Student: The target is a bacterial cupin type-2 domain-containing protein, and its site mixes an exposed, hydrophobic strand with glutamates and histidines. How does one binder cover the greasy part while satisfying the polar groups beside it?

The target sequence: MEPRIFSVEKHIRPSDGEPIRSVVLATKDSTVVVWHAHPGQEIAAHIHPHGQDTWTVISGEAEYYQGDGMVAHLKAGDIAIAKPGQVHGALNSGSVPFVFVSVVGSASGNAGFALAEK

The starting minibinder, 79 residues long: LTRRQRRNVRTYVRELVFVQPSDILFAVGNNVIAIDAKGERLVMTAEEFAETIKILRRRGKLKPKLARFYRLLRQQGAI

Here is the predicted structure of the unmutated complex.
Amino acid sequence: MEPRIFSVEKHIRPSDGEPIRSVVLATKDSTVVVWHAHPGQEIAAHIHPHGQDTWTVISGEAEYYQGDGMVAHLKAGDIAIAKPGQVHGALNSGSVPFVFVSVVGSASGNAGFALAEK
Amino acid sequence: LTRRQRRNVRTYVRELVFVQPSDILFAVGNNVIAIDAKGERLVMTAEEFAETIKILRRRGKLKPKLARFYRLLRQQGAI
């Protein structure tokens, strides 16, 4: 029987280099990832051509990139949606760790990704 | 890399030294795709792309857009 209940805390993988893509579960329908970013670290701006990326902020805060120079503020409890083709990324410009859960949903499990400008 | 892949990488090095800010770079599955302003497509495996980047960096010819995309590939676990 495959497990169905997971702990965000057990999947947090701090890194002094680039933030680590800590996969909780990947299926044909979606991929669930925990991200952790120290102050000053960044999730590079990108798009998923074939999937929605839904972020749920667990703790901390960040500047959320929306493309075309549009930046929004994320804090714990916020949910941010990047539909297919929508720019997203984040800079932890705060003073505490930024932790969120990312769910990328796409049919056939292959959302793809592309470089984008903030 | 296979013998065919090494030949492909030589082509990709020649093409990607001229990457433009307007070019589209994306990844899907095990592939990296570059599309120029005319719509011409260059399709590489992730392994071929990584080797291409290594060569361009060694030669001092790696454009910032390619470096940014390589960082994205690494952050997303594609390489």

Tutor: The binder's first strand pairs with the target backbone at Phe113, while its third helix covers target Phe113 and Leu115 and reaches the glutamates. All structures and binding outcomes here are computed predictions, not measurements.

Student: Binder Leu72, in that helix, lies against target His46, Phe113, Ala114 and Leu115. What does L72R do?

Tutor: It is predicted to destabilize the complex severely. No reliable pose emerges, perhaps because a charged group suits this largely hydrophobic spot poorly.

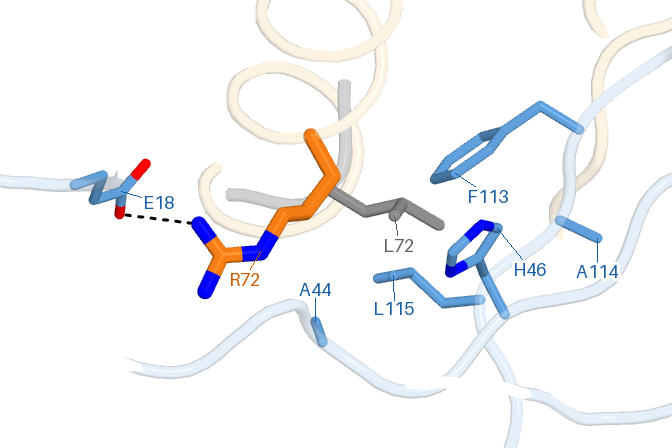
L72R, with the old side chain gray, the new one orange and target residues, including His46, Phe113 and Leu115, blue. Dashes in these pictures mark polar contacts in a single prediction; some don't hold up in repeat predictions, and the text doesn't count them.

Student: And L72K, replacing the same leucine?

Tutor: Predicted affinity falls sharply. Lysine touches target Ala44, Phe113 and Leu115 and forms a salt bridge with Glu18, but the binder's bridges to target Glu42 and Glu117 disappear. The new pairing apparently cannot make up for losing leucine.

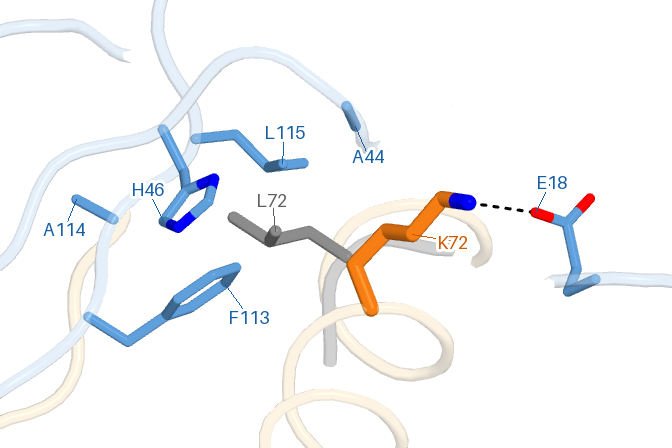
L72K among target Glu18, Ala44, Phe113 and Leu115.

Student: Binder Gln75 hydrogen-bonds to target Glu18 and the backbone of Glu42 and Ala44, and rests on Trp35 and Ile43. What about Q75R?

Tutor: That candidate is expected to be a much weaker binder, and it cannot be placed with confidence. Glutamine's amide both donates and accepts hydrogen bonds, which the longer arginine probably cannot imitate.

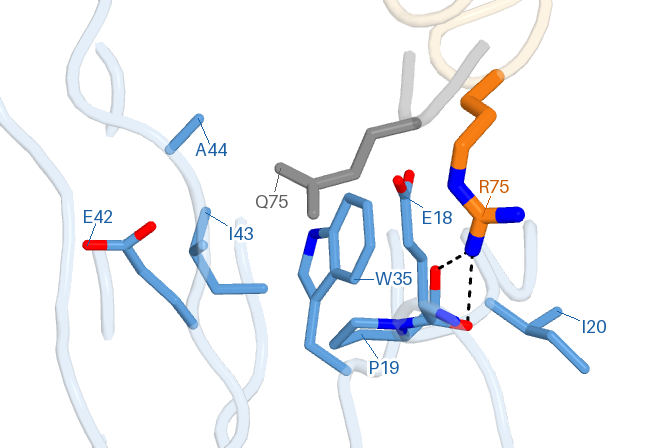
Q75R near target Glu18, Trp35, Glu42 and Ala44.

Student: On the binder's strand, Phe26 touches target Ala114, and Ala27 touches target Phe113 and pairs with its backbone. How does F26R/A27K fare?

Tutor: It is expected to enhance affinity and becomes the working design. Both positions keep their contacts. Binder Lys65 now reaches target Leu115, while binder Val28 and Leu72 leave target Gly112 and Ala114, respectively. Positive charge may suit this acidic site, but the pair does not show which replacement matters.

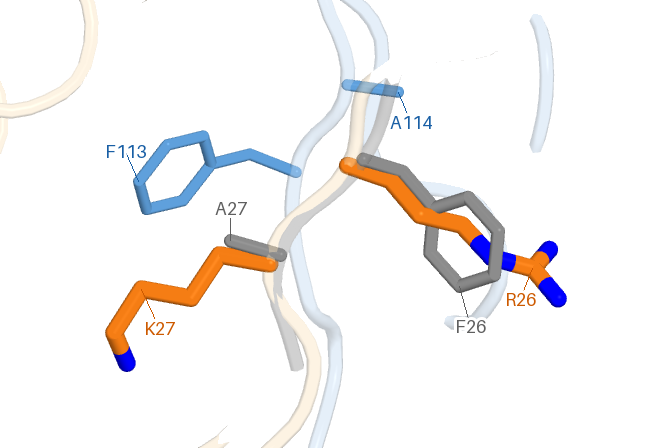
F26R/A27K beside target Phe113 and Ala114.

Student: Binder Gln76, in the helix, leans on target Phe113. What happens with Q76I?

Tutor: The calculation strongly disfavors it and yields no dependable pose. Isoleucine branches close to the backbone and lacks an amide, so either shape or polarity could be at fault.

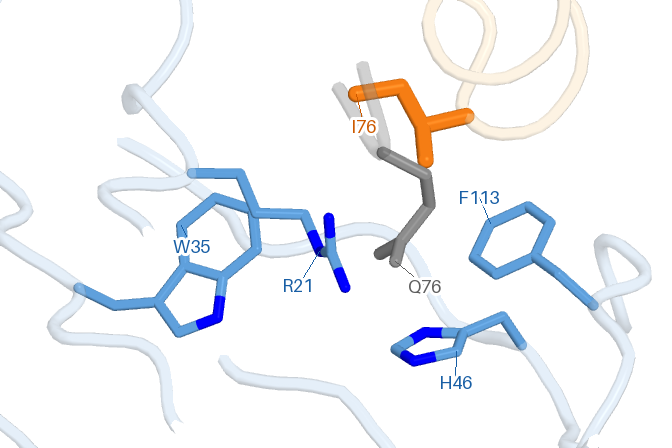
Q76I near target Arg21, His46 and Phe113.

Student: Binder Leu25 pairs with the backbone of target Leu115 and packs against it. Binder Arg68 touches that leucine too and forms a salt bridge with target Glu117. What of L25F/R68Y?

Tutor: Predicted affinity falls. Binder Phe25 keeps the strand contacts, while Tyr68 stays on target Leu115, packs against Glu42 and Ala44, and hydrogen-bonds to Glu42 and the Ala45 backbone. The lost salt bridge may outweigh these gains, though either replacement could be responsible.

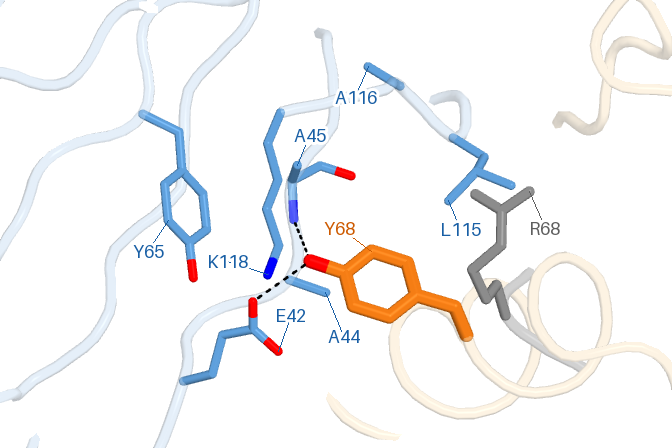
R68Y with target Glu42, Ala44, Ala45 and Leu115.

Student: Suppose that arginine alone changes, as R68H?

Tutor: That is expected to reduce affinity. Histidine still touches target Leu115 but makes no bridge to Glu117, suggesting that a long, positive side chain is useful here.

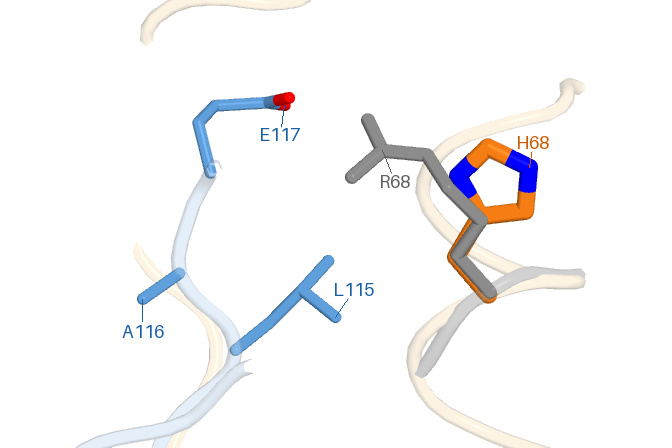
R68H beside target Leu115, Ala116 and Glu117.

Student: In the working design, Leu72 contacts target His46, Phe113 and Leu115. What does L72A give?

Tutor: A far weaker binder is expected, with no trustworthy pose. A methyl group probably leaves empty the space that leucine fills.

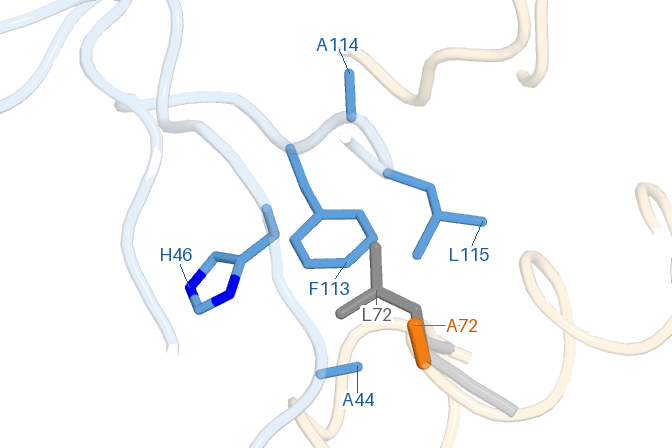
L72A facing target His46, Phe113 and Leu115.

Student: Binder Val28, on the strand, only grazes target Asn110. How about V28E?

Tutor: It is predicted to stabilize the complex, and it joins F26R/A27K in the working design. The glutamate hydrogen-bonds to target His50, plausibly giving a nearly idle position a polar anchor.

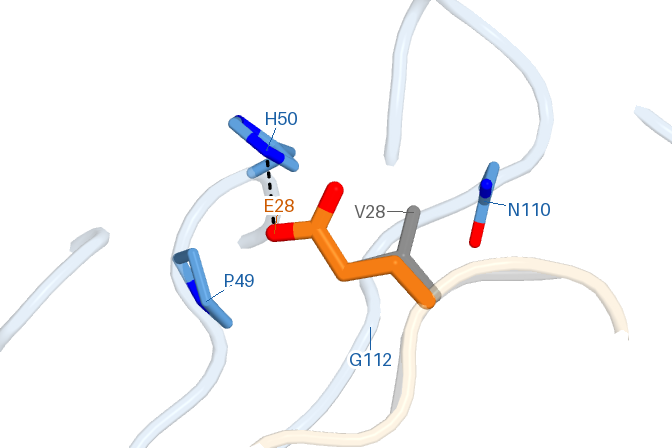
V28E near target Pro49, His50 and Asn110.

Student: Binder Gly29, in a loop, makes a backbone hydrogen bond to target Asn110, and binder Phe69, in the helix, sits against target Leu115. What follows from G29A/F69L?

Tutor: Predicted affinity falls steeply. Binder Ala29 has no lasting contact, and Leu69 scarcely reaches target Leu115. Binder Leu25 also stops packing there, and Glu28 loses target His50. The strand may shift, but the two replacements cannot be told apart here.

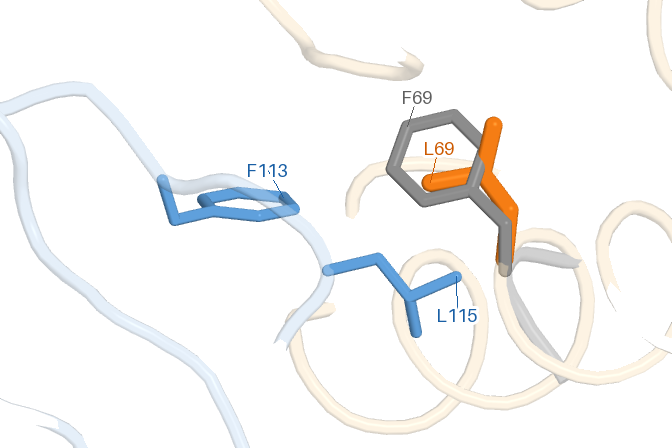
F69L beside target Phe113 and Leu115.

Student: Binder Lys27 lies against target Phe113 and pairs with its backbone. What about K27A?

Tutor: Predicted affinity is essentially unchanged, so the working design keeps lysine. Alanine makes the same contacts, as backbone pairing needs no long side chain. This hints that F26R mattered more in the earlier pair.

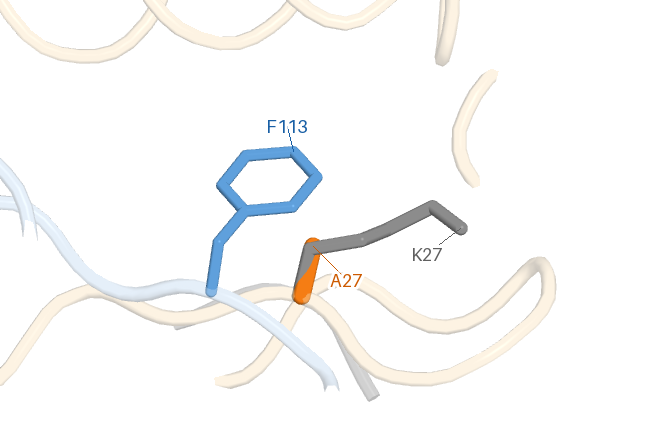
K27A beside target Phe113.

Student: Binder Glu28 bonds to target His50, while binder Leu72 covers target His46, Phe113 and Leu115. How does E28H/L72H come out?

Tutor: It is predicted to destabilize the complex greatly, leaving no credible pose. A polar and a hydrophobic contact change together, so either loss might explain it.

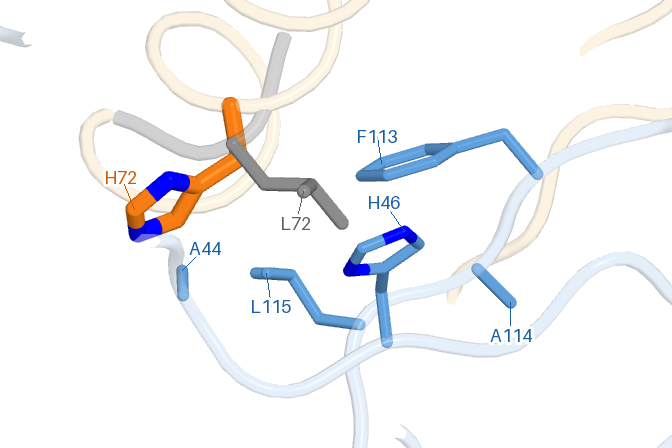
L72H among target His46, Phe113 and Leu115.

Student: And E28H by itself, replacing only the partner of target His50?

Tutor: It is heavily disfavored by the calculation. The histidine finds no steady partner, binder Leu25 and Arg26 leave the target strand, and binder Phe18 and Gln20 now bond to target Phe113 and Asn110, respectively. The glutamate may therefore help hold the binder in position.

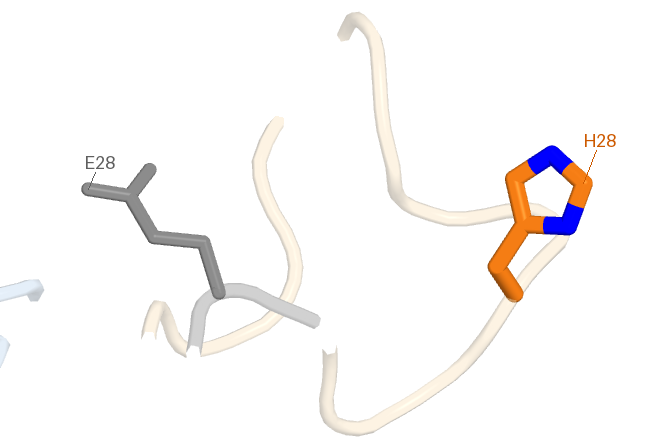
E28H, with the old binder laid onto the new pose and no target residue close enough to draw.

Student: Binder Gln76 rests on target Phe113. What does Q76E do?

Tutor: It is expected to reduce affinity greatly. Glutamate keeps that contact and adds a salt bridge to target Arg21 and a hydrogen bond to His46. Binder Phe69 gains target Phe113, while binder Leu25 stops packing against target Leu115. These contacts do not explain so large a drop, though burying a charge may be costly.

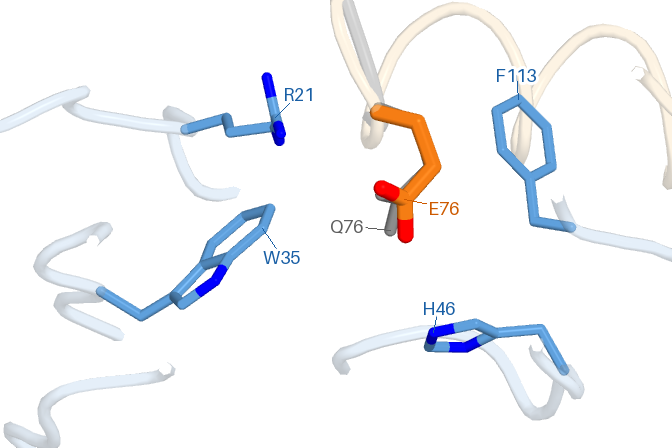
Q76E with target Arg21, His46 and Phe113.

Student: What about G29S, where the binder's glycine bonds through its backbone to target Asn110?

Tutor: Predicted affinity holds about level, and glycine stays. Serine only brushes that asparagine, so the bond seems dispensable. This casts suspicion on F69L in G29A/F69L, although alanine need not behave like serine.

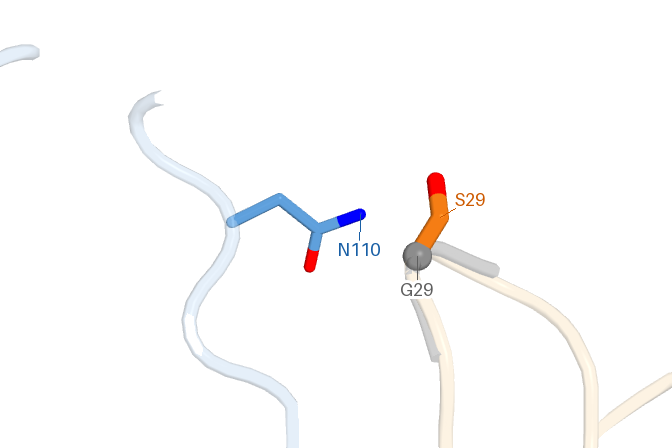
G29S beside target Asn110.

Student: Binder Leu73, in the helix, also meets target Phe113. How does L73F fare?

Tutor: This candidate is expected to be a weaker binder. The contact persists, and binder Phe69 and Leu72 gain target Phe113 and Ala114, respectively, but binder Leu25 loses both backbone pairing and packing with target Leu115. The larger ring may push that end of the strand away.

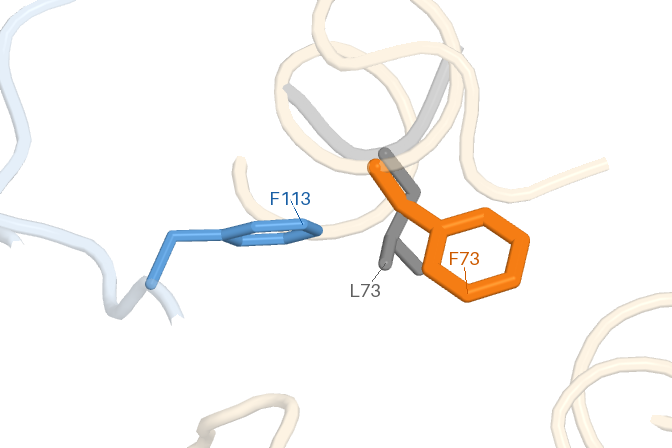
L73F against target Phe113.

Student: Given binder Glu28's hydrogen bond to target His50, what happens with E28Y?

Tutor: The calculation disfavors it. Tyrosine lies against target His50 and Asn110 without the hydrogen bond, and binder Leu25 loses its packing against target Leu115. Ring contact seems a poor substitute for the carboxylate.

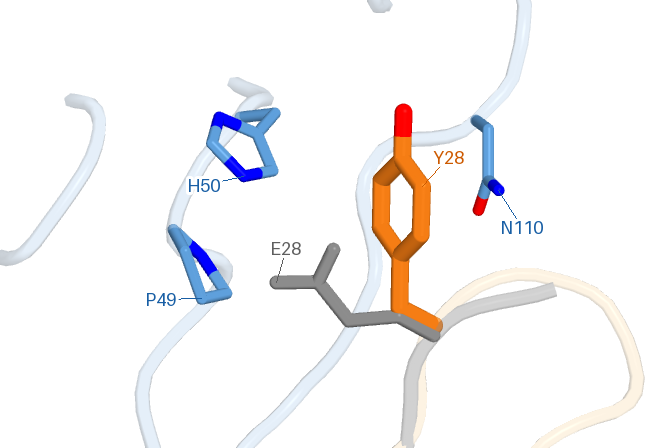
E28Y near target Pro49, His50 and Asn110.

Student: Binder Gln75 still bonds to target Glu18 and the backbone of Glu42 and Ala44. And Q75V?

Tutor: Predicted affinity falls a long way, and no convincing pose remains. Valine's side chain cannot hydrogen-bond, which, together with Q75R, points to a need for the amide.

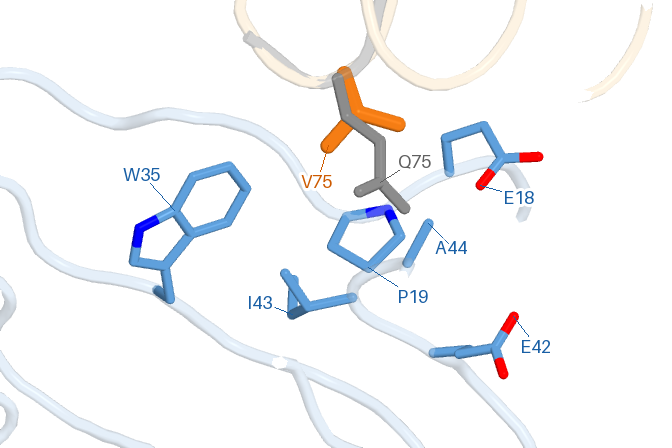
Q75V near target Glu18, Trp35, Glu42 and Ala44.

Student: Binder Arg26 touches target Ala114. What does R26M do?

Tutor: Predicted affinity rises, and the replacement enters the working design. Methionine touches the same alanine, so contacts alone do not explain the gain. A flexible, uncharged chain may suit that small hydrophobic surface better than arginine or a rigid phenylalanine.

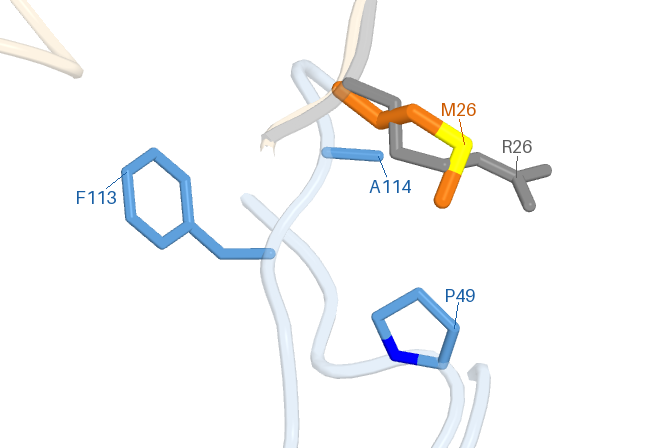
R26M beside target Pro49, Phe113 and Ala114.

Student: Which candidate is best overall?

Tutor: The one carrying F26M/A27K/V28E relative to the start. It is expected to be a much stronger binder than the starting design, and its interface is modelled with confidence.

Its sequence: LTRRQRRNVRTYVRELVFVQPSDILMKEGNNVIAIDAKGERLVMTAEEFAETIKILRRRGKLKPKLARFYRLLRQQGAI

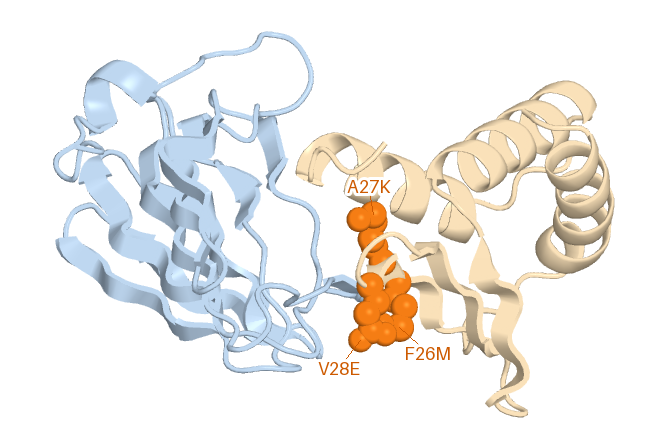
The final complex, with the target pale blue, the binder pale orange and the side chains changed by F26M/A27K/V28E as orange spheres.

Student: So what does this target want from a binder?

Tutor: The predictions favor a strand whose residues 25 and 27 pair with the backbone of target Leu115 and Phe113, with methionine at 26 over target Ala114 and glutamate at 28 for target His50. Binder position 27 accepts lysine or alanine, and 29 accepts glycine or serine.

On the binder's helix, they favor leucines at 72 and 73 against target Phe113, neutral glutamine at 76, and glutamine at 75 for hydrogen bonds to target Glu18 and the nearby backbone. Arginine is preferred at 68, opposite target Glu117. The best design also keeps Phe69 on target Leu115, and its Arg71 pairs with target Glu18 and Glu42.

They disfavor a charged or tiny side chain at binder position 72, phenylalanine at 73, arginine or valine at 75, isoleucine or glutamate at 76, and histidine or tyrosine at 28. Extra contacts are no guarantee of higher predicted affinity, especially when existing strand contacts or salt bridges are lost along the way.